An antibody against a CARDB domain

Let us begin with the surface the antibody covered: a patch of beta strands and neighbouring loops on a CARDB domain-containing protein from Pseudomonadota. It was rich in aspartate, with small alanine, threonine and valine side chains in between.

The target sequence was: MASGRLGTAAPPADTDTTVYTVPADTVATLNVAVVNRGDDAATVRVAVTPDAAPADADWIEYDVVIPAGGGVLERSGIVAGPGERVIVRDDAGTCTYRIHGFEGSA

The starting antibody Fv was: VH: EVQLVESGGGLVQPGGSLRLSCAASGFTLSGYDMHWVRQAPGKGLEWVAYILEKYSYTYYADSVKGRFTISADTSKNTAYLQMNSLRAEDTAVYYCARALNKFGSPLSGTEALGYWGQGTLVTVSS VL: DIQMTQSPSSLSASVGDRVTITCRASQSTGTPLAWYQQKPGKAPKLLIYSDSKLQSGVPSRFSGSRSGTDFTLTISSLQPEDFATYYCQQKYAKRYTFGQGTKVEIK

The two are predicted to dock like this:
Amino acid sequence: MASGRLGTAAPPADTDTTVYTVPADTVATLNVAVVNRGDDAATVRVAVTPDAAPADADWIEYDVVIPAGGGVLERSGIVAGPGERVIVRDDAGTCTYRIHGFEGSA
Amino acid sequence: EVQLVESGGGLVQPGGSLRLSCAASGFTLSGYDMHWVRQAPGKGLEWVAYILEKYSYTYYADSVKGRFTISADTSKNTAYLQMNSLRAEDTAVYYCARALNKFGSPLSGTEALGYWGQGTLVTVSS
Amino acid sequence: DIQMTQSPSSLSASVGDRVTITCRASQSTGTPLAWYQQKPGKAPKLLIYSDSKLQSGVPSRFSGSRSGTDFTLTISSLQPEDFATYYCQQKYAKRYTFGQGTKVEIK
């Protein structure tokens, strides 16, 4: 079981990226932290999905704009079951995503 | 019916300035991304700029950055392109276009320019 | 940034022919692509968005597909009203890029 940093990514623009997959027999309680490191505003998407790609109902942030120069977004209290993925994207390619929390037995 | 009508084109000397207008009707401009796309005589389409109206963020092609300014006035339902320091290579028909869907809509086609005006001609010549 | 290369630059075809136009992106990004039709003296018109979805009012003889960085517009049976120039377009990193265009002439 893990606690603390569960995954990080700094993906290219407009690229759906899996940052964290919940291990088998595991339930994760997690937070998503996002910072925009760039000079342009970033339009951010975050999904939690049991599938390889998000379905329409899996998005928890959809085209949310965070300002340039260290603008931030945080979602907390996410509970995800075995095999669920946290998938992220921003149109600017300038965001850092961090998934943190803890894993327990399912 | 969604309609976009461009105006303000004309003949201008190099180094001059011109302001284009895009009057919108059949929808409220508020919340839609608005674009300018140009086409030099006998050439292809070239994207110029867009405004993310909801947040007033603006984005430009490298060829026009620093010289052109896109804006929108939702009270007049109109988008604008202020063109300064004009050059011969800016000679084109300038089209106004609206994004297919409102910003933040979960609908597909976020890349698409769904509605276009008829264009206004800008000629930069001495 | 992304460059879009269309091929061919022009073509002539007979009514009823199957026509295929290809657009290649300079990078693999996974971003969706749109196709436009432009007739002489007219504004462009959206045909296809999200690689393969037809815009309302577009005839079903038009179709789009993607394979990696290659995107294809197909006209299954060319009609006289399909004489036009066709453009692909992609959005990437807050930038919009058009292909150089493909002129289709009916012969």
């Amino acid at each position: 079981m893990a606690s603390g940093r569960l995954g990080t990514a700094a993906p290219p623009a407009d690229t759906d990226t899996t940052v964290y997959t919940v291990p088998a027999d595991t339930v994760a309680t997690l937070n998503v932290a996002v910072v925009n490191r760039g000079d342009d505003a970033a339009t951010v998407r975050v999904a939690v999905t049991p599938d390889a790609a998000p379905a329409d109902a899996d998005w928890i942030e959809y085209d949310v704009v965070i300002p340039a120069g260290g603008g931030v977004l945080e979602r907390s209290g996410i509970v995800a079951g075995p095999g669920e993925r946290v998938i992220v994207r921003d149109d600017a390619g300038t965001c850092t995503y961090r998934i943190h929390g803890f894993e327990g037995s399912a | 019916e969604v309609q976009l009508v461009e105006s303000g084109g004309g003949l201008v000397q190099p180094g001059g300035s011109l302001r284009l207008s895009c009057a919108a009707s059949g929808f409220t401009l508020s919340g839609y991304d608005m674009h300018w796309v140009r086409q030099a005589p006998g050439k292809g389409l070239e994207w110029v700029a867009y405004i993310l109206e909801k947040y007033s963020y603006t984005y430009y092609a490298d060829s026009v950055k620093g010289r052109f300014t896109i804006s929108a006035d939702t009270s007049k339902n109109t988008a604008y392109l202020q063109m300064n320091s004009l050059r011969a290579e800016d000679t084109a028909v300038y089209y106004c276009a609206r994004a297919l869907n409102k910003f933040g809509s979960p609908l597909s086609g976020t890349e698409a320019l769904g509605y276009w005006g008829q264009g206004t001609l800008v000629t930069v010549s001495s | 940034d992304i460059q879009m290369t269309q091929s061919p630059s022009s073509l002539s075809a007979s009514v009823g022919d199957r026509v295929t136009i290809t657009c290649r992106a300079s990078q693999s990004t996974g971003t969706p692509l749109a196709w436009y039709q432009q007739k002489p003296g007219k504004a462009p018109k959206l045909l296809i968005y999200s690689d393969s979805k037809l815009q309302s009012g577009v005839p079903s003889r038009f179709s789009g597909s993607r394979s990696g960085t290659d995107f294809t517009l197909t006209i299954s049976s060319l009609q006289p009203e399909d004489f036009a120039t066709y453009y692909c377009q992609q959005k990437y990193a807050k930038r919009y890029t058009f292909g150089q265009g493909t002129k289709v002439e009916i012969k």

H: and L: mark the antibody's heavy and light chains, each numbered sequentially, and residues without a prefix belong to the target. All the structures and outcomes you will hear about are a structural model's predictions, plausible but never checked by measurement. Each step was made on the best design so far, the reference, and compared with it.

Step one was H:G104V, in CDR-H3, where the glycine only grazed Tyr62 and Asp63. Predicted affinity was lower, and the variant had no dependable pose. A branched valine may have crowded the loop or denied it a backbone shape that glycine allows.

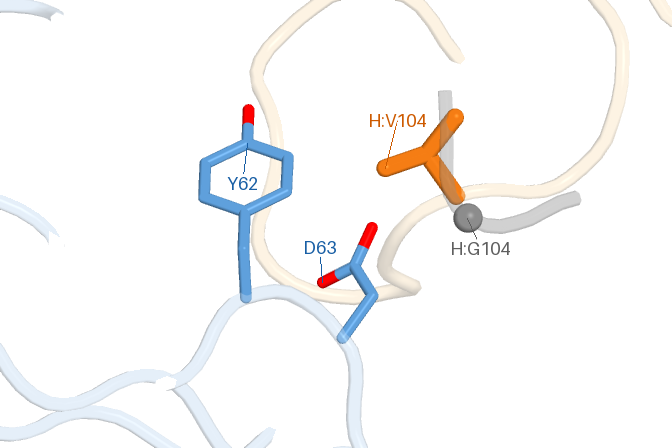
H:G104V laid onto the reference pose near Tyr62 and Asp63, with the old side chain in gray, the new one in orange and target residues in blue. Each close-up shows one of several predicted models, with close polar atoms joined by dashes; the description keeps to bonds found in a majority of the models.

Step two, H:Y57F, took the hydroxyl off a CDR-H2 tyrosine that rested against Ala41 and Val65. This was predicted to weaken binding, and the complex could not be placed reliably. Since the ring remained, the hydroxyl probably mattered, although the starting contacts did not show why.

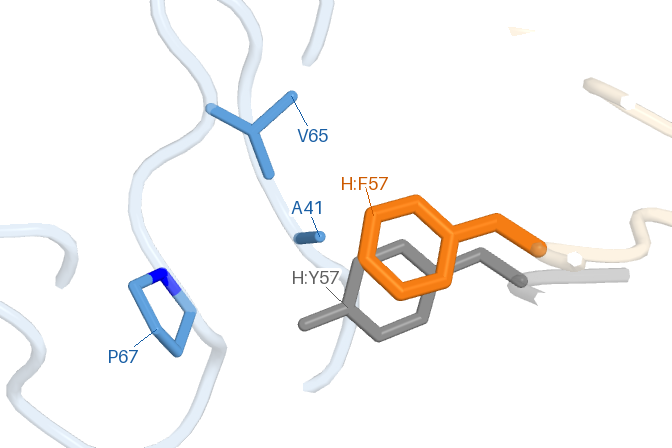
H:Y57F beside Ala41, Val65 and Pro67.

In step three, L:K94N replaced a CDR-L3 lysine that lay against Asp40, Asp91 and Ala92, hydrogen-bonded to the Ala41 backbone and formed a salt bridge with Asp91. The variant was less likely to bind, by the model, and its pose was uncertain. Asparagine is polar, but short and neutral, so it presumably could not reach the same partners.

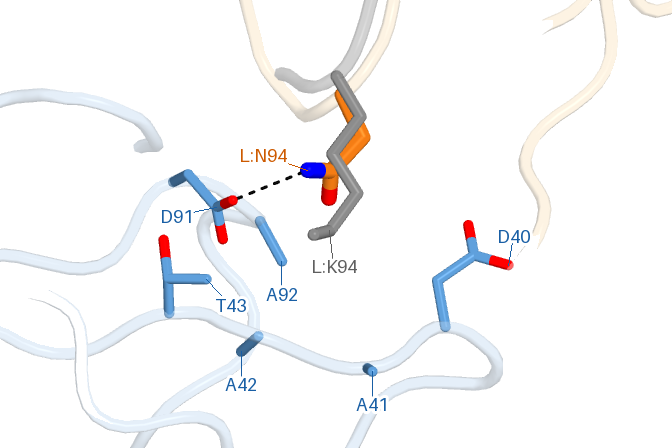
L:K94N with Asp40, Ala41, Asp91 and Ala92.

Step four returned to the tyrosine on Ala41 and Val65 with H:Y57W. The variant was predicted to bind more weakly, with no clear placement. Neither phenylalanine nor the larger tryptophan had stood in for tyrosine, which suggested that aromatic character alone was insufficient.

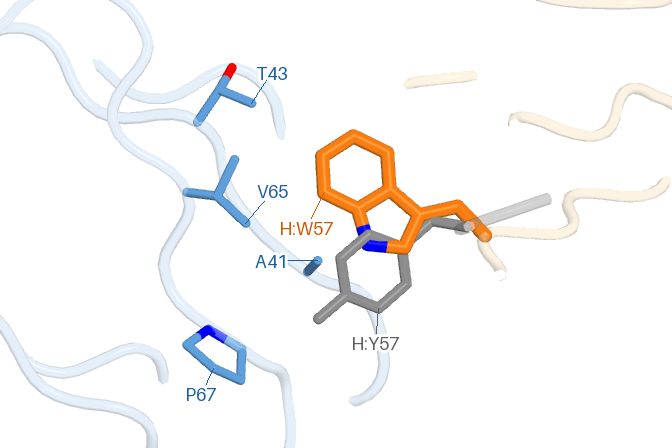
H:Y57W near Ala41, Thr43 and Val65.

Step five, L:K94Y, put a ring in place of the lysine that reached Ala41 and Asp91. Predicted affinity fell, and no trustworthy pose emerged. Tyrosine offers length and a hydrogen-bond donor, but probably lacked the flexibility and charge suited to this acidic spot.

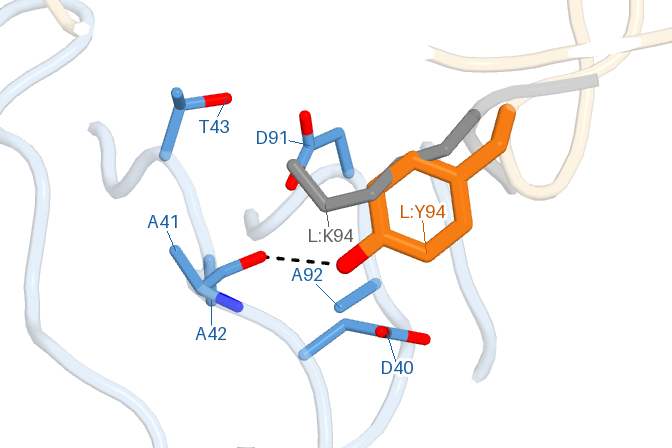
L:K94Y among Asp40, Ala41, Asp91 and Ala92.

Step six was H:L52P, at a CDR-H2 leucine that just brushed Val65. By the model, binding became less likely, and the pose was unresolved. So light a contact hardly explained that; proline may instead have distorted the loop carrying H:Tyr55 and H:Tyr57.

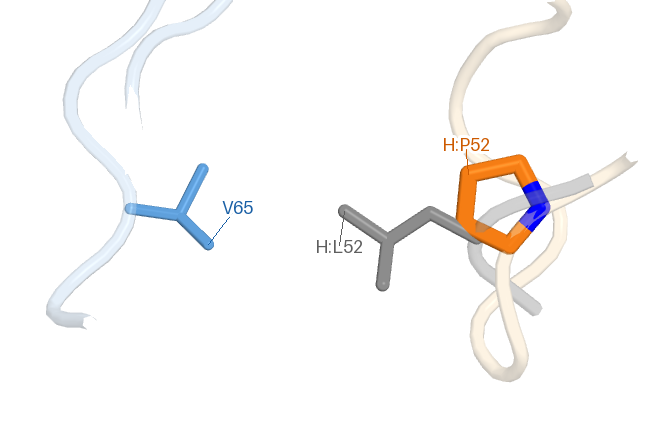
H:L52P next to Val65.

Step seven combined H:Y57L/H:G104S/L:Y92F/L:K94P. We have met three of these positions; the other, L:Tyr92, lay against Ala13 and Asp14. The set was predicted to weaken binding and gave no reliable complex. No one replacement could be blamed, though three fell at positions that had already resisted change.

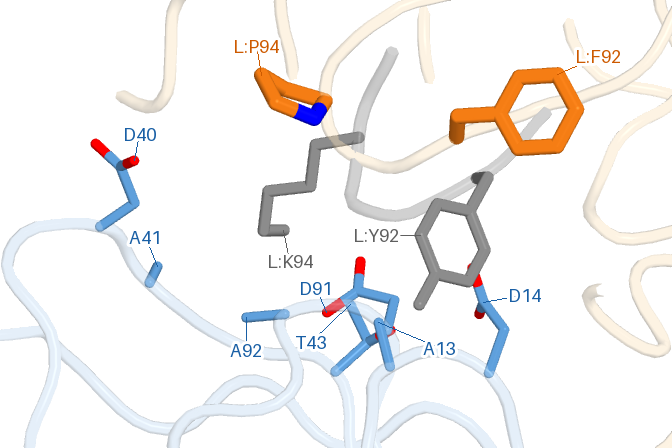
L:K94P/L:Y92F with Ala13, Asp14, Ala41 and Asp91.

Step eight was H:Y57I/L:K91Y/L:Y92R/L:A93G. Alongside the two tyrosines, it changed L:Lys91, which skimmed Asp14, and L:Ala93, whose backbone hydrogen-bonded to Asp14. Predicted affinity was lower, with the pose left in doubt. Rewriting three consecutive CDR-L3 residues may have unsettled the hold on Asp14, but losing H:Tyr57 could have been enough.

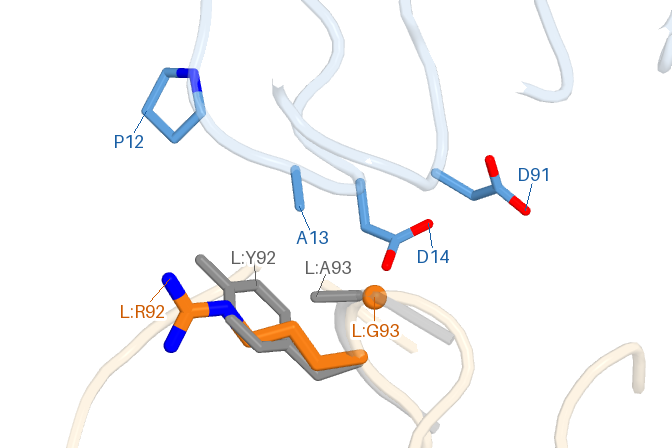
L:Y92R/L:A93G laid onto the reference pose near Ala13, Asp14 and Asp91.

Step nine brought H:Y55I/H:Y57I/H:Y59A/L:A93S. H:Tyr55 sat on Val65, H:Tyr57 on Ala41 and Val65, and H:Tyr59 lightly met Asp40 and Ala41, while L:Ala93 made its backbone bond to Asp14. This variant was predicted to bind more weakly and could not be positioned with confidence. Stripping three rings from the heavy chain plausibly left too little surface against the target, though the effects could not be separated.

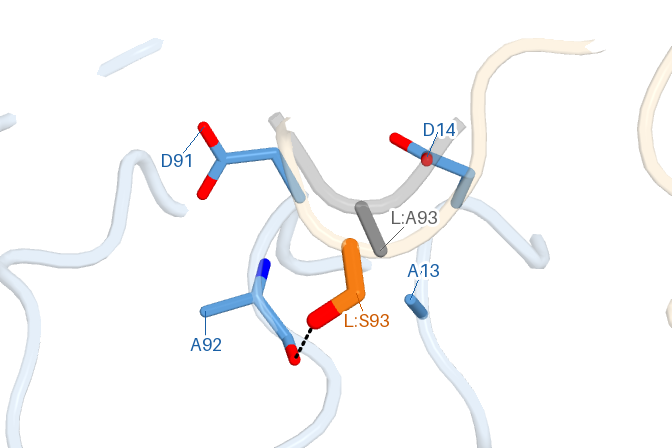
L:A93S beside Ala13, Asp14, Asp91 and Ala92.

Step ten, L:G30Q, changed a CDR-L1 glycine that had no lasting contact with the target. Predicted affinity was higher, and this design became the reference. The glutamine settled against Thr15 and Asp16 and hydrogen-bonded to the Asp16 backbone. Its long, neutral, polar side chain apparently extended the interface along an acidic loop without adding repulsion.

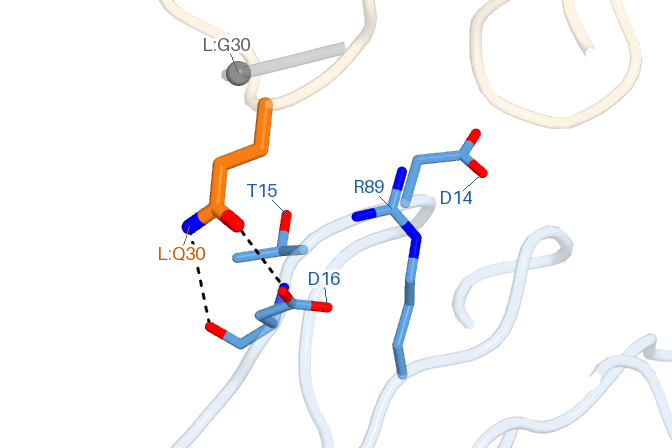
L:G30Q with Asp14, Thr15, Asp16 and Arg89.

Step eleven was H:D33W, at a CDR-H1 aspartate that likewise made no steady contact. It was predicted to strengthen binding and was carried into the reference. Yet the tryptophan only grazed Thr43, and H:Phe103 lost its packing there, so the contacts explained little. Removing a negative charge near an acidic surface may have helped, as may the bulk of the ring.

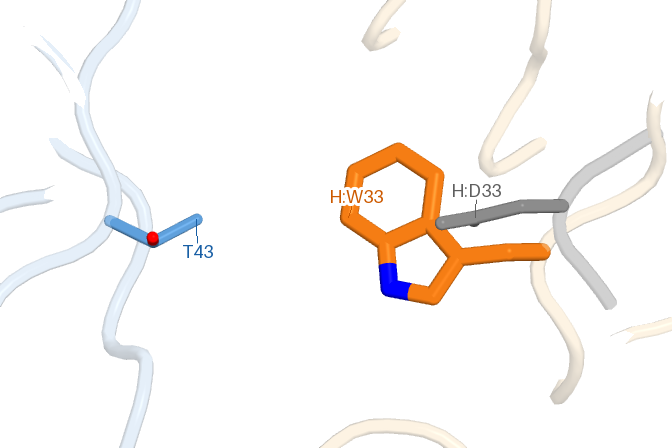
H:D33W near Thr43.

Step twelve combined H:Y55M/H:Y57W/L:Q30R/L:Y92V. H:Tyr55 still rested on Val65, and L:Tyr92 on Ala13 and Asp14. H:Tyr57 now lay against Ala41, Thr43 and Val65 and hydrogen-bonded to Asp91 and the Ala41 backbone. L:Gln30 touched Thr15, bonded to the Asp16 backbone and used its own backbone to bond to Arg89. The variant was far less likely to bind, by the model, and lacked a credible pose. Several contacts were at stake together, but the H:Tyr57 bond to Asp91 offered a possible reason why other rings had served poorly there.

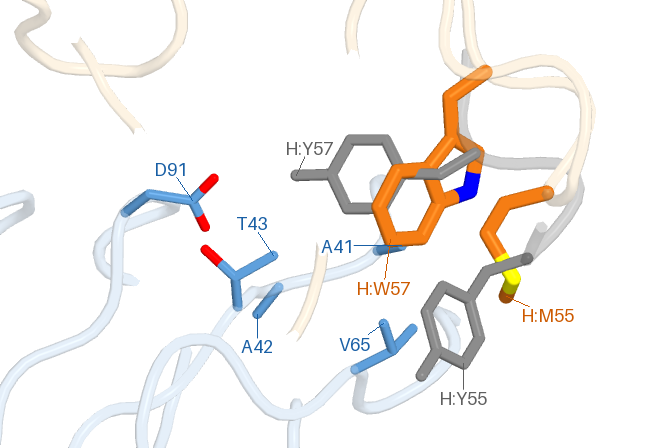
H:Y57W/H:Y55M with Ala41, Thr43, Val65 and Asp91.

Step thirteen was H:L52I/H:P106V/H:A112N/L:T31Q. H:Pro106 lay on Tyr62 and L:Thr31 on Asp14, while H:Leu52 and H:Ala112 had no persistent contact in this reference. The variant was predicted to bind more tightly and took over as the reference. H:Val106 kept Tyr62 and also reached Asp56, and L:Gln31 kept Asp14 and added a hydrogen bond to Arg89. H:Ile52 and H:Asn112 made no steady contact.

Elsewhere, H:Phe103 regained Thr43 and L:Gln30 packed against Asp16 again. There were costs, too: L:Gln30 lost its backbone bond to Arg89, L:Lys94 lost its salt bridge, and H:Glu111 came close to the like-charged Asp63. The added contacts presumably outweighed these, though no replacement could be credited individually.

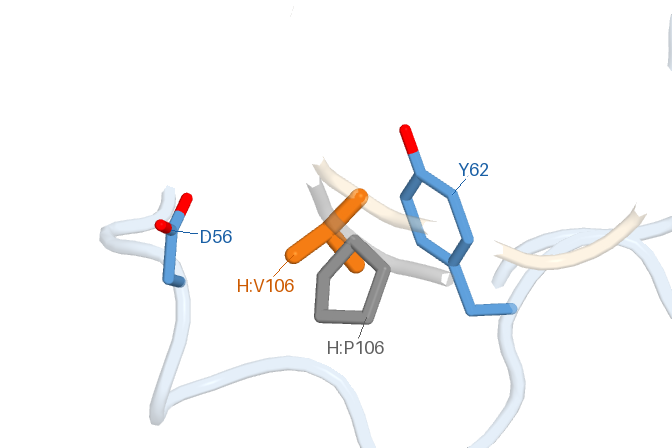
H:P106V beside Asp56 and Tyr62.

Step fourteen, L:K94L, replaced the lysine, which still touched Asp91 and Ala92 and hydrogen-bonded to the Ala41 backbone. Predicted affinity was much lower, and no convincing pose remained. Notice that the salt bridge had already gone. Taken with asparagine and tyrosine, leucine suggested that this site needed a long, flexible chain able to deliver a charged donor to Ala41.

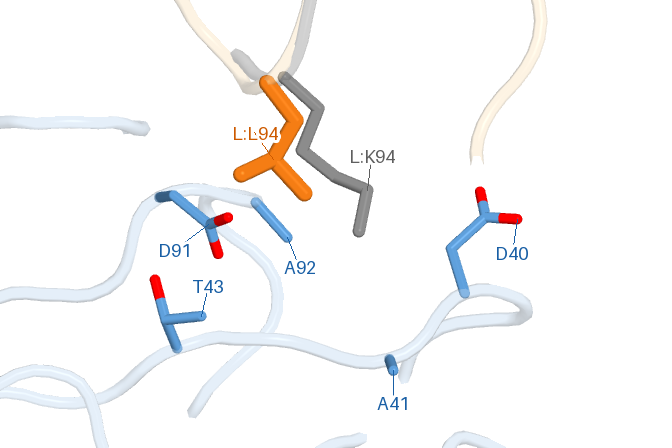
L:K94L laid onto the reference pose near Ala41, Asp91 and Ala92.

Step fifteen tried L:K91Y alone, at the lysine that only skimmed Asp14. It was predicted to weaken binding greatly. The tyrosine made marginal contact with the target's Asp91, and the pose shifted: H:Tyr57 lost Thr43 and its bond to Asp91, and H:Tyr59 lost Asp40. The ring may have nudged the antibody out of register, and the lost positive charge may also have counted.

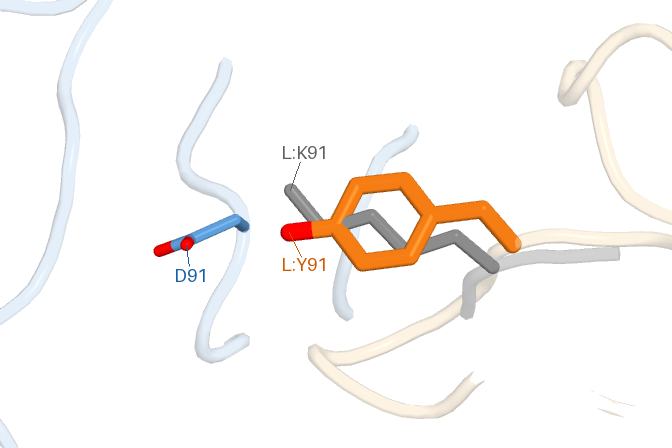
L:K91Y near the target's Asp91.

The best design overall was therefore the one from step thirteen, carrying H:D33W/H:L52I/H:P106V/H:A112N/L:G30Q/L:T31Q. Its predicted affinity was far higher than that of the start, although its modelled interface was only moderately confident.

Its sequence was: VH: EVQLVESGGGLVQPGGSLRLSCAASGFTLSGYWMHWVRQAPGKGLEWVAYIIEKYSYTYYADSVKGRFTISADTSKNTAYLQMNSLRAEDTAVYYCARALNKFGSVLSGTENLGYWGQGTLVTVSS VL: DIQMTQSPSSLSASVGDRVTITCRASQSTQQPLAWYQQKPGKAPKLLIYSDSKLQSGVPSRFSGSRSGTDFTLTISSLQPEDFATYYCQQKYAKRYTFGQGTKVEIK

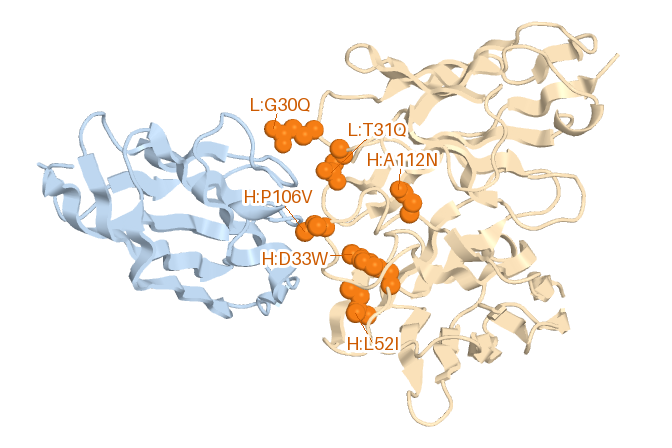
The whole final complex, with the target in pale blue, the binder in pale orange and the side chains that differ from the start as orange spheres.

So what did this target want from a binder? The predictions favored a tyrosine at H:57, its ring over Ala41, Thr43 and Val65 and its hydroxyl available to Asp91, together with a lysine at L:94 reaching the Ala41 backbone. Around them, H:Tyr55 and H:Phe103 covered Val65, H:Tyr59 met Asp40, and L:Tyr92 and the L:Ala93 backbone held the loop at Ala13 and Asp14, though none of these was tested alone.

At the edges, the predictions favored a long, neutral, polar glutamine at L:30 and tryptophan over aspartate at H:33. Glutamine at L:31 and valine at H:106 were supported only as part of a group. The changes to avoid, by the model, were trading away H:Tyr57 or L:Lys94, putting a ring in place of L:Lys91, and forcing valine into H:104 or proline into H:52, positions that mattered despite hardly touching the target.